Researcher: The target is a nucleic acid-binding protein from Streptomyces, possibly one domain of it: MATYDFPQDLRDAQLALHQTRAAYEEYARTLPWSAEPLPGWEAEKQLHSGFRSSKPDSPGYTEEQHAEVARFRAELLELSSTVTTHPFWKQVERGQVVDARMRLKHQHEASEAV

The starting nanobody, numbered sequentially along its chain, is: QVQLVETGGGLVQPGGSLRLSCTASGYSMRYYSMNWVRQAPGKGLEWLSGISPKGTTTYYVDSVKGRFTISRDNAKNTLYLQMNSLQPDDTAVYFCARGYSMGTSLTLGYWGQGTQVTVSS

Structure prediction before any mutation:
């Protein structure tokens, strides 16, 4: 198993990306199922397509919810760019870059075992 | 461990100014958005202002636009709120928070102990 000596700033940026993505996923679970207002429907069994589960009416996102989603998306993009364009990747041997990126992405999983 | 410590609160007359500071330890602030929120007596949390990790984008609730200015110094791991033209309705405990907030919901969950701002004649 290859090991890499990731610079501290790269490790910090990857941790921030992971945590911000998790925060966005948590926030997104509080949102209506659609960004725009849409009518819901009742559950029904369809003859040839099986079962259609119900959905309530969606009020769509409020202005504040739209703004917060936009903030998350912009900051996730910025963090992803910081990680993917980091100079460290130029130091990694060409055949190891995919593995090194995967190792960096999963560093938080090792710390969760503690 | 992640800690956020607010300072700079106090008693000020209407129309006065205060500058709040928030020093972070246990993490590098420069990769996270930071926010100011407040809680007035008997009320819920109110999000006031946010700033992007690099400090290039700032956000304000309408009631403080033009009066409050959020800024950060990532080299010092410190967040600031310059508050001008303070009014009695600005009386509250002010918290800095890491993450995203819309109204009373704070994602990521880290915030400080708060600093009291009292605007009174």
């Amino acid at each position: 198993m290859a090991t890499y000596d990731f610079p501290q700033d790269l490790r910090d940026a990857q941790l921030a990306l992971h945590q911000t993505r998790a925060a966005y996923e948590e926030y997104a679970r509080t949102l209506p199922w659609s960004a725009e207002p849409l009518p819901g429907w009742e559950a029904e069994k369809q003859l040839h397509s099986g079962f259609r589960s119900s959905k309530p009416d969606s009020p769509g996102y409020t202005e504040e919810q739209h703004a917060e989603v936009a903030r998350f998306r912009a900051e996730l993009l910025e963090l992803s760019s910081t990680v993917t364009t980091h100079p460290f990747w130029k130091q990694v041997e060409r055949g190891q870059v995919v593995d090194a990126r995967m190792r960096l992405k999963h560093q938080h999983e090792a710390s969760e075992a503690v | 461990q992640v800690q956020l410590v607010e300072t700079g609160g106090g008693l000020v007359q209407p129309g006065g100014s205060l500058r709040l500071s928030c020093t972070a330890s246990g993490y590098s602030m420069r990769y996270y958005s930071m926010n100011w929120v407040r809680q007035a007596p008997g009320k819920g949390l109110e999000w006031l202002s946010g700033i992007s990790p690099k400090g290039t984008t700032t956000y304000y609730v309408d009631s403080v636009k033009g009066r409050f200015t959020i800024s950060r110094d990532n080299a010092k791991n410190t967040l600031y709120l310059q508050m001008n033209s303070l009014q009695p309705d600005d009386t509250a405990v002010y918290f800095c928070a890491r993450g995203y907030s819309m109204g009373t919901s704070l994602t990521l969950g880290y915030w400080g102990q708060g600093t009291q701002v009292t605007v009174s004649s």

Modeller: All structures and binding changes here are computed predictions, not measurements.

Researcher: What does Y32F+T107V do to the nanobody?

Modeller: It ranks lower than the starting design. In CDR1, Y32 rests against target A16 and Q19 and hydrogen-bonds to Q19, while T107 in CDR3 contacts target A23. Both mutations remove a hydroxyl. Losing the Q19 bond may matter, but the variant has no reliable pose to confirm that.

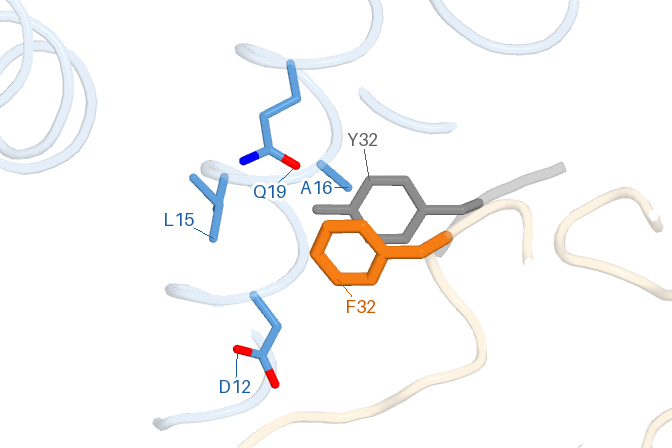
Y32F near target A16 and Q19, with the old side chain gray, the new one orange and target residues blue. Only one of the repeated predictions is pictured each time, with dashes for its possible hydrogen bonds; a bond that most other predictions lack is treated as absent in the text.

Researcher: And Y31H+S33K, both in CDR1?

Modeller: That is a far poorer predicted binder. Y31 covers target D12, A13, A16 and L79 and bonds to the D9 backbone, and S33 hydrogen-bonds to target E75. The new contacts are uncertain. Histidine may cover less surface, and lysine may be too long despite its complementary charge.

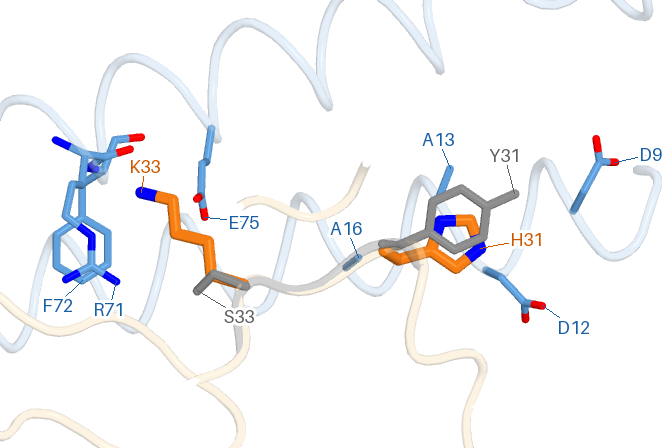
Y31H+S33K overlaid on the earlier pose, near target D9, D12, A13 and E75.

Researcher: What about Y100H+M102G in CDR3?

Modeller: It is predicted to weaken binding greatly. Y100 lies against target T20, F72 and E75, hydrogen-bonding to E75, and M102 meets target E64 and E68. Both side chains shrink, which could cost packing, but the variant cannot be placed with confidence.

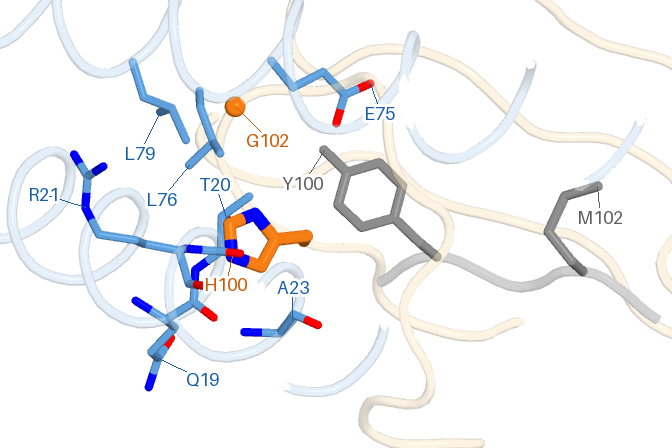
Y100H+M102G overlaid on the earlier pose, near target T20, A23 and E75.

Researcher: How does K54S+T57N in CDR2 fare?

Modeller: It ranks higher and becomes the current lead. K54's salt bridge to target E78 gives way to hydrogen bonds involving both side chain and backbone at S54. N57 grazes target A74, where threonine had no stable contact. Binder P53 also gains packing against E78, though binder R98 loses its bond to target Q19. A shorter residue may let the loop settle closer to the helix.

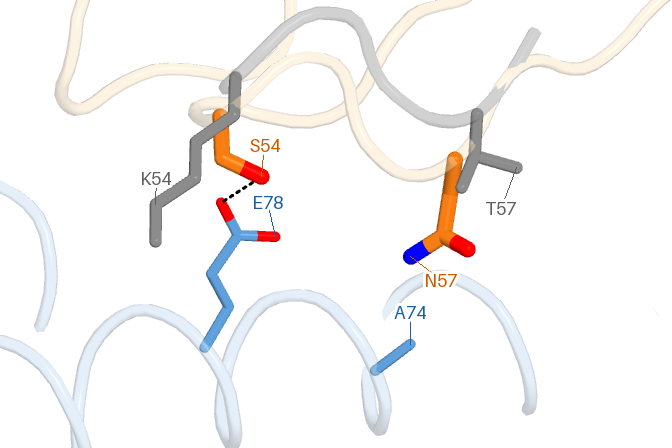
K54S+T57N beside target A74 and E78.

Researcher: What happens with Y31A+S33T+Y100A?

Modeller: The design ranks far below the current lead, with no dependable pose. The alanines remove one ring from target D12 and A13 and another from T20, A23 and F72. Threonine adds a methyl where S33 bonds to target R71 and E75. Lost aromatic packing is a plausible cause, though the effects cannot be separated.

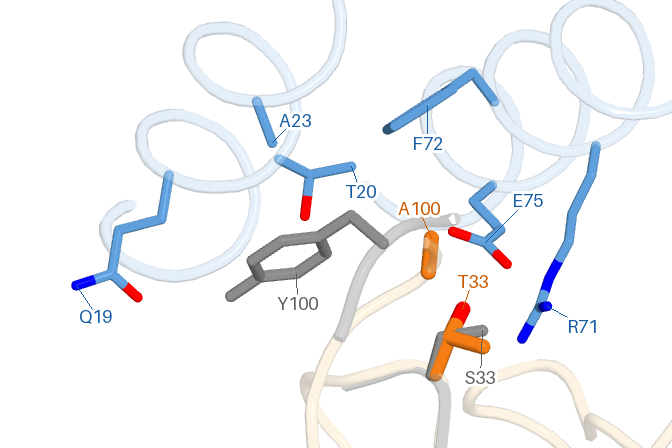
Y100A and S33T overlaid on the earlier pose, near target T20, F72 and E75.

Researcher: And S101G+T104S in CDR3?

Modeller: This is a better predicted binder, and it becomes the current lead. Glycine, like serine before it, only brushes target E68 and R71. T104 had packing and a backbone hydrogen bond with target E64, whereas S104 has no lasting contact. The contacts do not explain the gain.

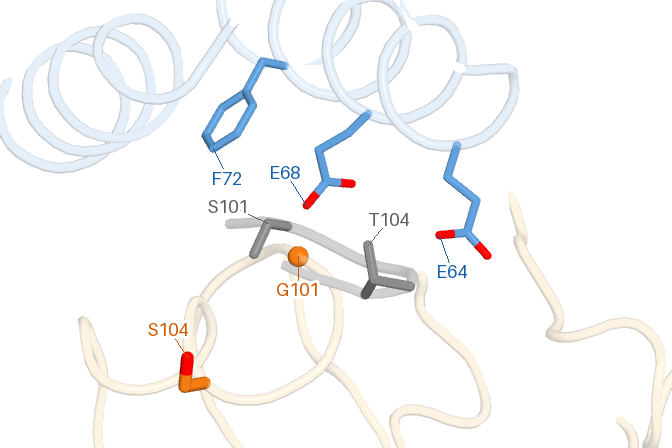
S101G+T104S near target E64, E68 and F72.

Researcher: What does N57S+Y100F do?

Modeller: It is predicted to weaken binding. Binder position 57 loses its light touch on target A74. Phenylalanine at 100 keeps target T20 and F72 but loses A23, so the tyrosine hydroxyl may help span that patch. Either mutation could be responsible.

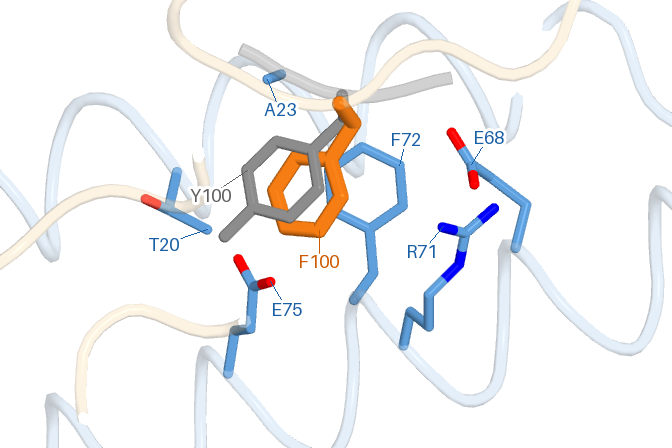
Y100F among target T20, A23 and F72.

Researcher: And N57S+G101S?

Modeller: That ranks far lower. The touch on target A74 disappears again, while serine at 101 skims target E68 and R71 just as glycine does. Since the previous design also carries N57S and falls less, I suspect position 101 prefers glycine, perhaps for its backbone freedom.

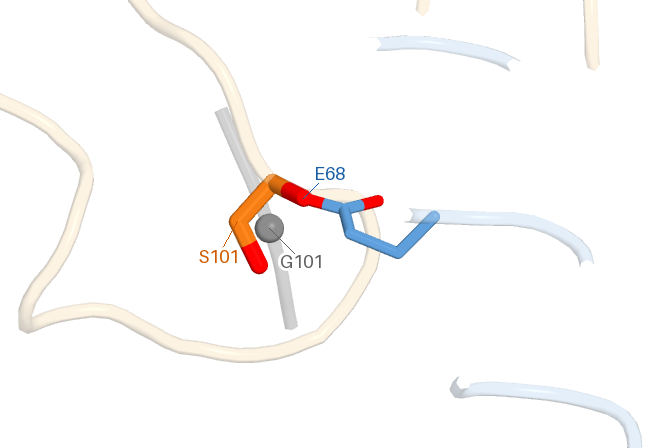
G101S beside target E68.

Researcher: How about Y32P+R98K?

Modeller: Predicted binding is much weaker, and the pose is unresolved. Y32 sits on target A16 and bonds to Q19, which R98 in CDR3 also grazes. Proline removes the ring and hydroxyl and constrains the backbone, so it may disrupt CDR1. Lysine keeps arginine's charge but offers fewer hydrogen-bonding options.

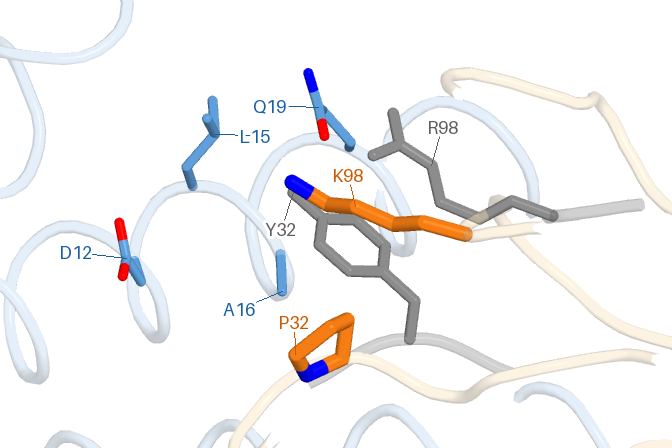
Y32P+R98K near target A16 and Q19.

Researcher: What comes of R30S+M102G+G103P?

Modeller: It is predicted to strengthen binding and becomes the current lead. Position 30 in CDR1 has no stable contact before or after. M102 only skimmed target E64 and E68, but G102 makes a backbone hydrogen bond to E68, and P103 adds light contact with target E68 and R71. Binder G101 gains a backbone bond to target E75, and binder S104 gains one to E68 along with packing on target Y27.

Glycine followed by proline may shape CDR3 so that its backbone meets the glutamates. That apparently outweighs two lost hydrogen bonds, from binder Y31 to target D9 and from binder N35 to target R71.

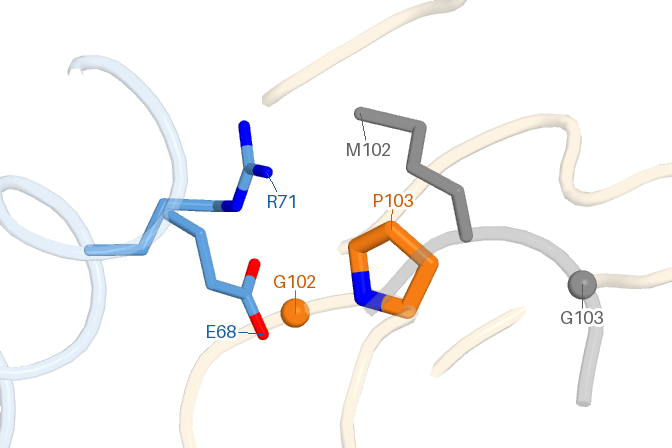
M102G+G103P near target E68 and R71, with the old binder overlaid on the new pose.

Researcher: What about N57A+S104T?

Modeller: It is a poorer predicted binder than the current lead. Alanine gives up N57's faint contacts with target A74 and E78. T104 keeps target Y27 and the backbone bond to E68, but loses serine's other hydrogen bond and packing with E68. Its extra methyl may fit awkwardly there.

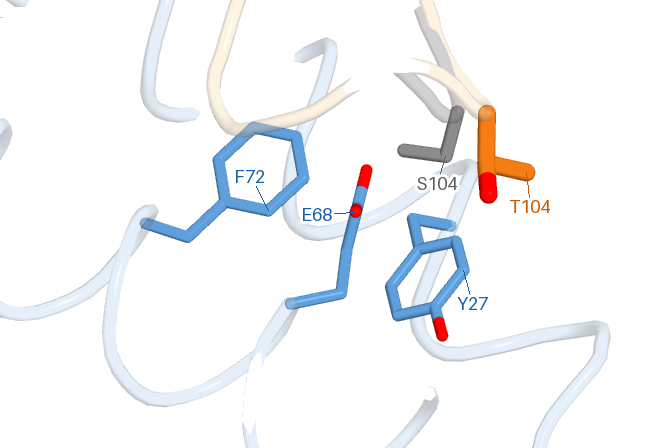
S104T near target Y27, E68 and F72.

Researcher: And Y32M+G101M+P103I?

Modeller: The design ranks much lower and has no trustworthy pose. Methionine is unlikely to replace Y32's hydrogen bond to target Q19. Added bulk at 101 could disturb the backbone bond to target E75, and isoleucine removes proline's constraint near target E68 and R71. Any of these may contribute.

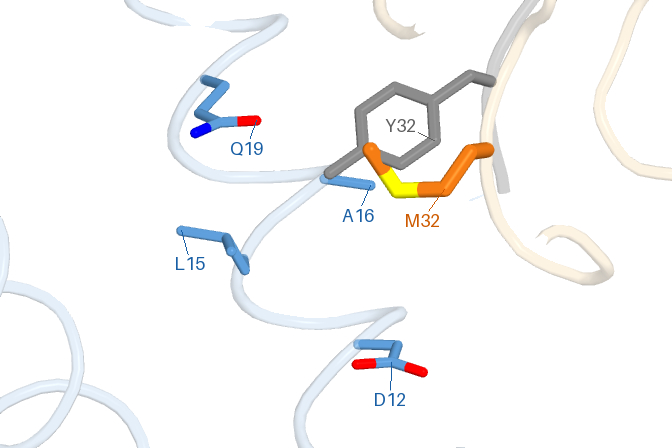
Y32M near target A16 and Q19.

Researcher: How does Y59F+P103L compare?

Modeller: It is predicted to weaken binding sharply. In CDR2, F59 lies against target R71 as tyrosine does, while L103 brushes only target E68. Binder S104 loses target Y27 and its backbone bond to E68, and binder P53 loses target E75. New packing from binder S33 and W47, on E75 and R71 respectively, does not appear to compensate. A shifted CDR3 is plausible, but Y59F cannot be cleared.

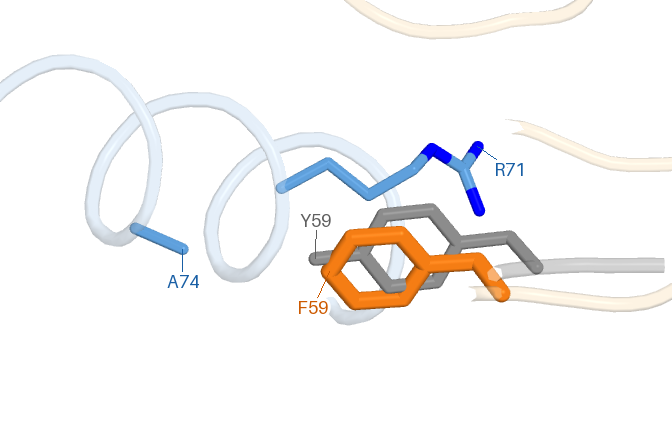
Y59F beside target R71 and A74.

Researcher: What does S33T+P103A give?

Modeller: A poorer predicted binder. T33 keeps the hydrogen bond to target E75 and adds packing, and A103 gains contact with target E64 and a backbone bond to E68. However, binder S104 loses its packing on target Y27 and E68, plus a hydrogen bond to E68. Gains at the mutated sites may come at a neighbor's expense.

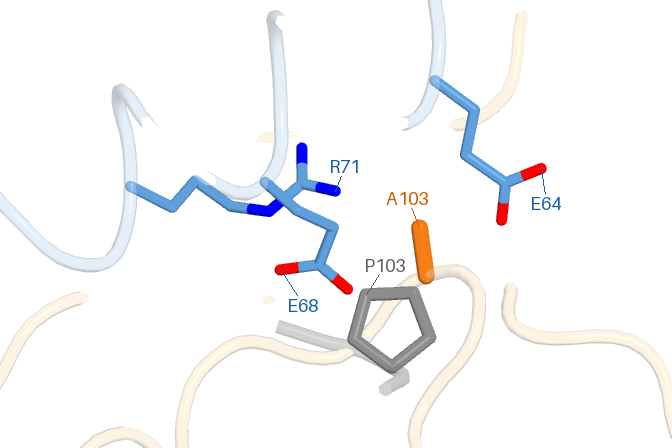
P103A near target E64, E68 and R71.

Researcher: And G102Q+P103K?

Modeller: That ranks far lower. Q102 keeps the backbone bond to target E68, but K103 finds no steady partner despite the nearby glutamates. Binder G101 loses its bond to target E75 and binder S104 its packing on E68, although binder N35 regains its bond to target R71. Loop shape seems to matter more here than complementary charge.

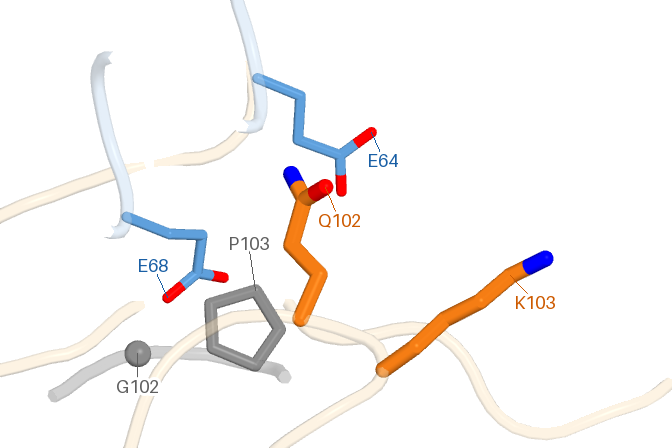
G102Q+P103K near target E64 and E68, with the old binder overlaid on the new pose.

Researcher: What about S54R+G101S+G102M?

Modeller: It is a much poorer predicted binder. Arginine trades S54's hydrogen bonds to target E78 for a salt bridge. S101 loses the backbone bond to target E75, and M102 leans on target E68 without glycine's backbone bond. Binder S104 also loses packing on target Y27 and E68. This suggests again that these glutamates suit close hydrogen bonding from small residues.

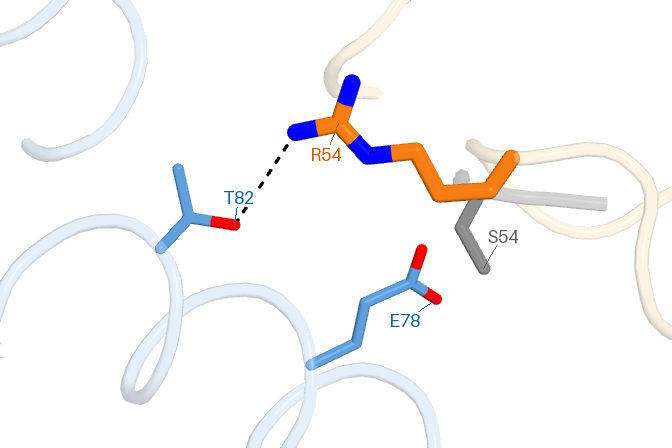
S54R beside target E78 and T82.

Researcher: And Y100D+L108E in CDR3?

Modeller: Predicted binding weakens greatly, with no reliable pose. Y100 spans target Q19, T20, A23 and F72, while L108 grazes target A23 and E26. The mutations remove the ring and bring two negative charges toward an acidic surface, so both lost packing and repulsion are plausible.

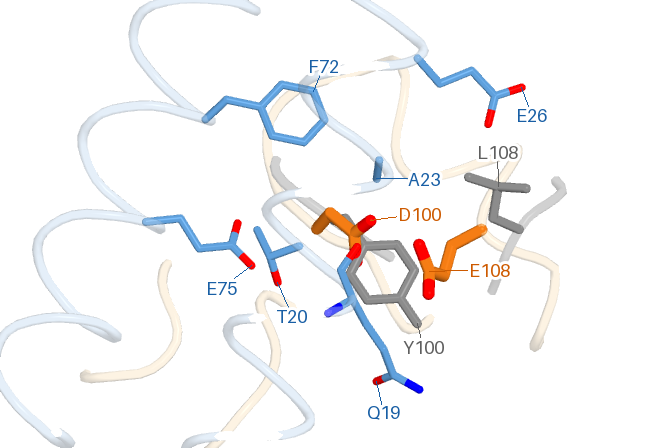
Y100D+L108E overlaid on the earlier pose, near target T20, A23, E26 and F72.

Researcher: Which design ranks highest overall?

Modeller: The one carrying R30S+K54S+T57N+S101G+M102G+G103P+T104S. It is a far better predicted binder than the start, with a confidently modelled interface: QVQLVETGGGLVQPGGSLRLSCTASGYSMSYYSMNWVRQAPGKGLEWLSGISPSGTNTYYVDSVKGRFTISRDNAKNTLYLQMNSLQPDDTAVYFCARGYGGPSSLTLGYWGQGTQVTVSS

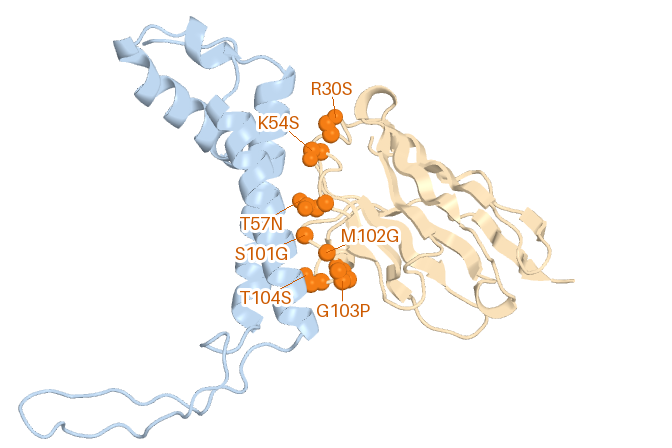
The final complex, with the target pale blue, the binder pale orange and side chains that differ from the start as orange spheres.

Researcher: So what does this target want from a binder?

Modeller: The predictions favor aromatic rings lying on its helices: binder Y31 on target D12, A13 and L79; binder Y32 on target A16, bonding to Q19; binder Y59 on target R71; and binder Y100 across target Q19, T20, A23 and F72.

Around the glutamates, they favor small residues that hydrogen-bond at close range. Binder S33 meets target E75, and binder S52 and S54 meet target E78, with binder P53 packed against both. In CDR3, G101 and G102 make backbone bonds to target E75 and E68, P103 probably holds the turn, and S104 reaches target Y27 and E68.

They disfavor stripping the rings at binder 31, 32 and 100, enlarging those glycines, replacing P103, or adding acidic residues at 100 and 108. Designs that add long positive side chains near the glutamates also rank lower. Because the mutations all come in combinations, each single-position preference remains an inference.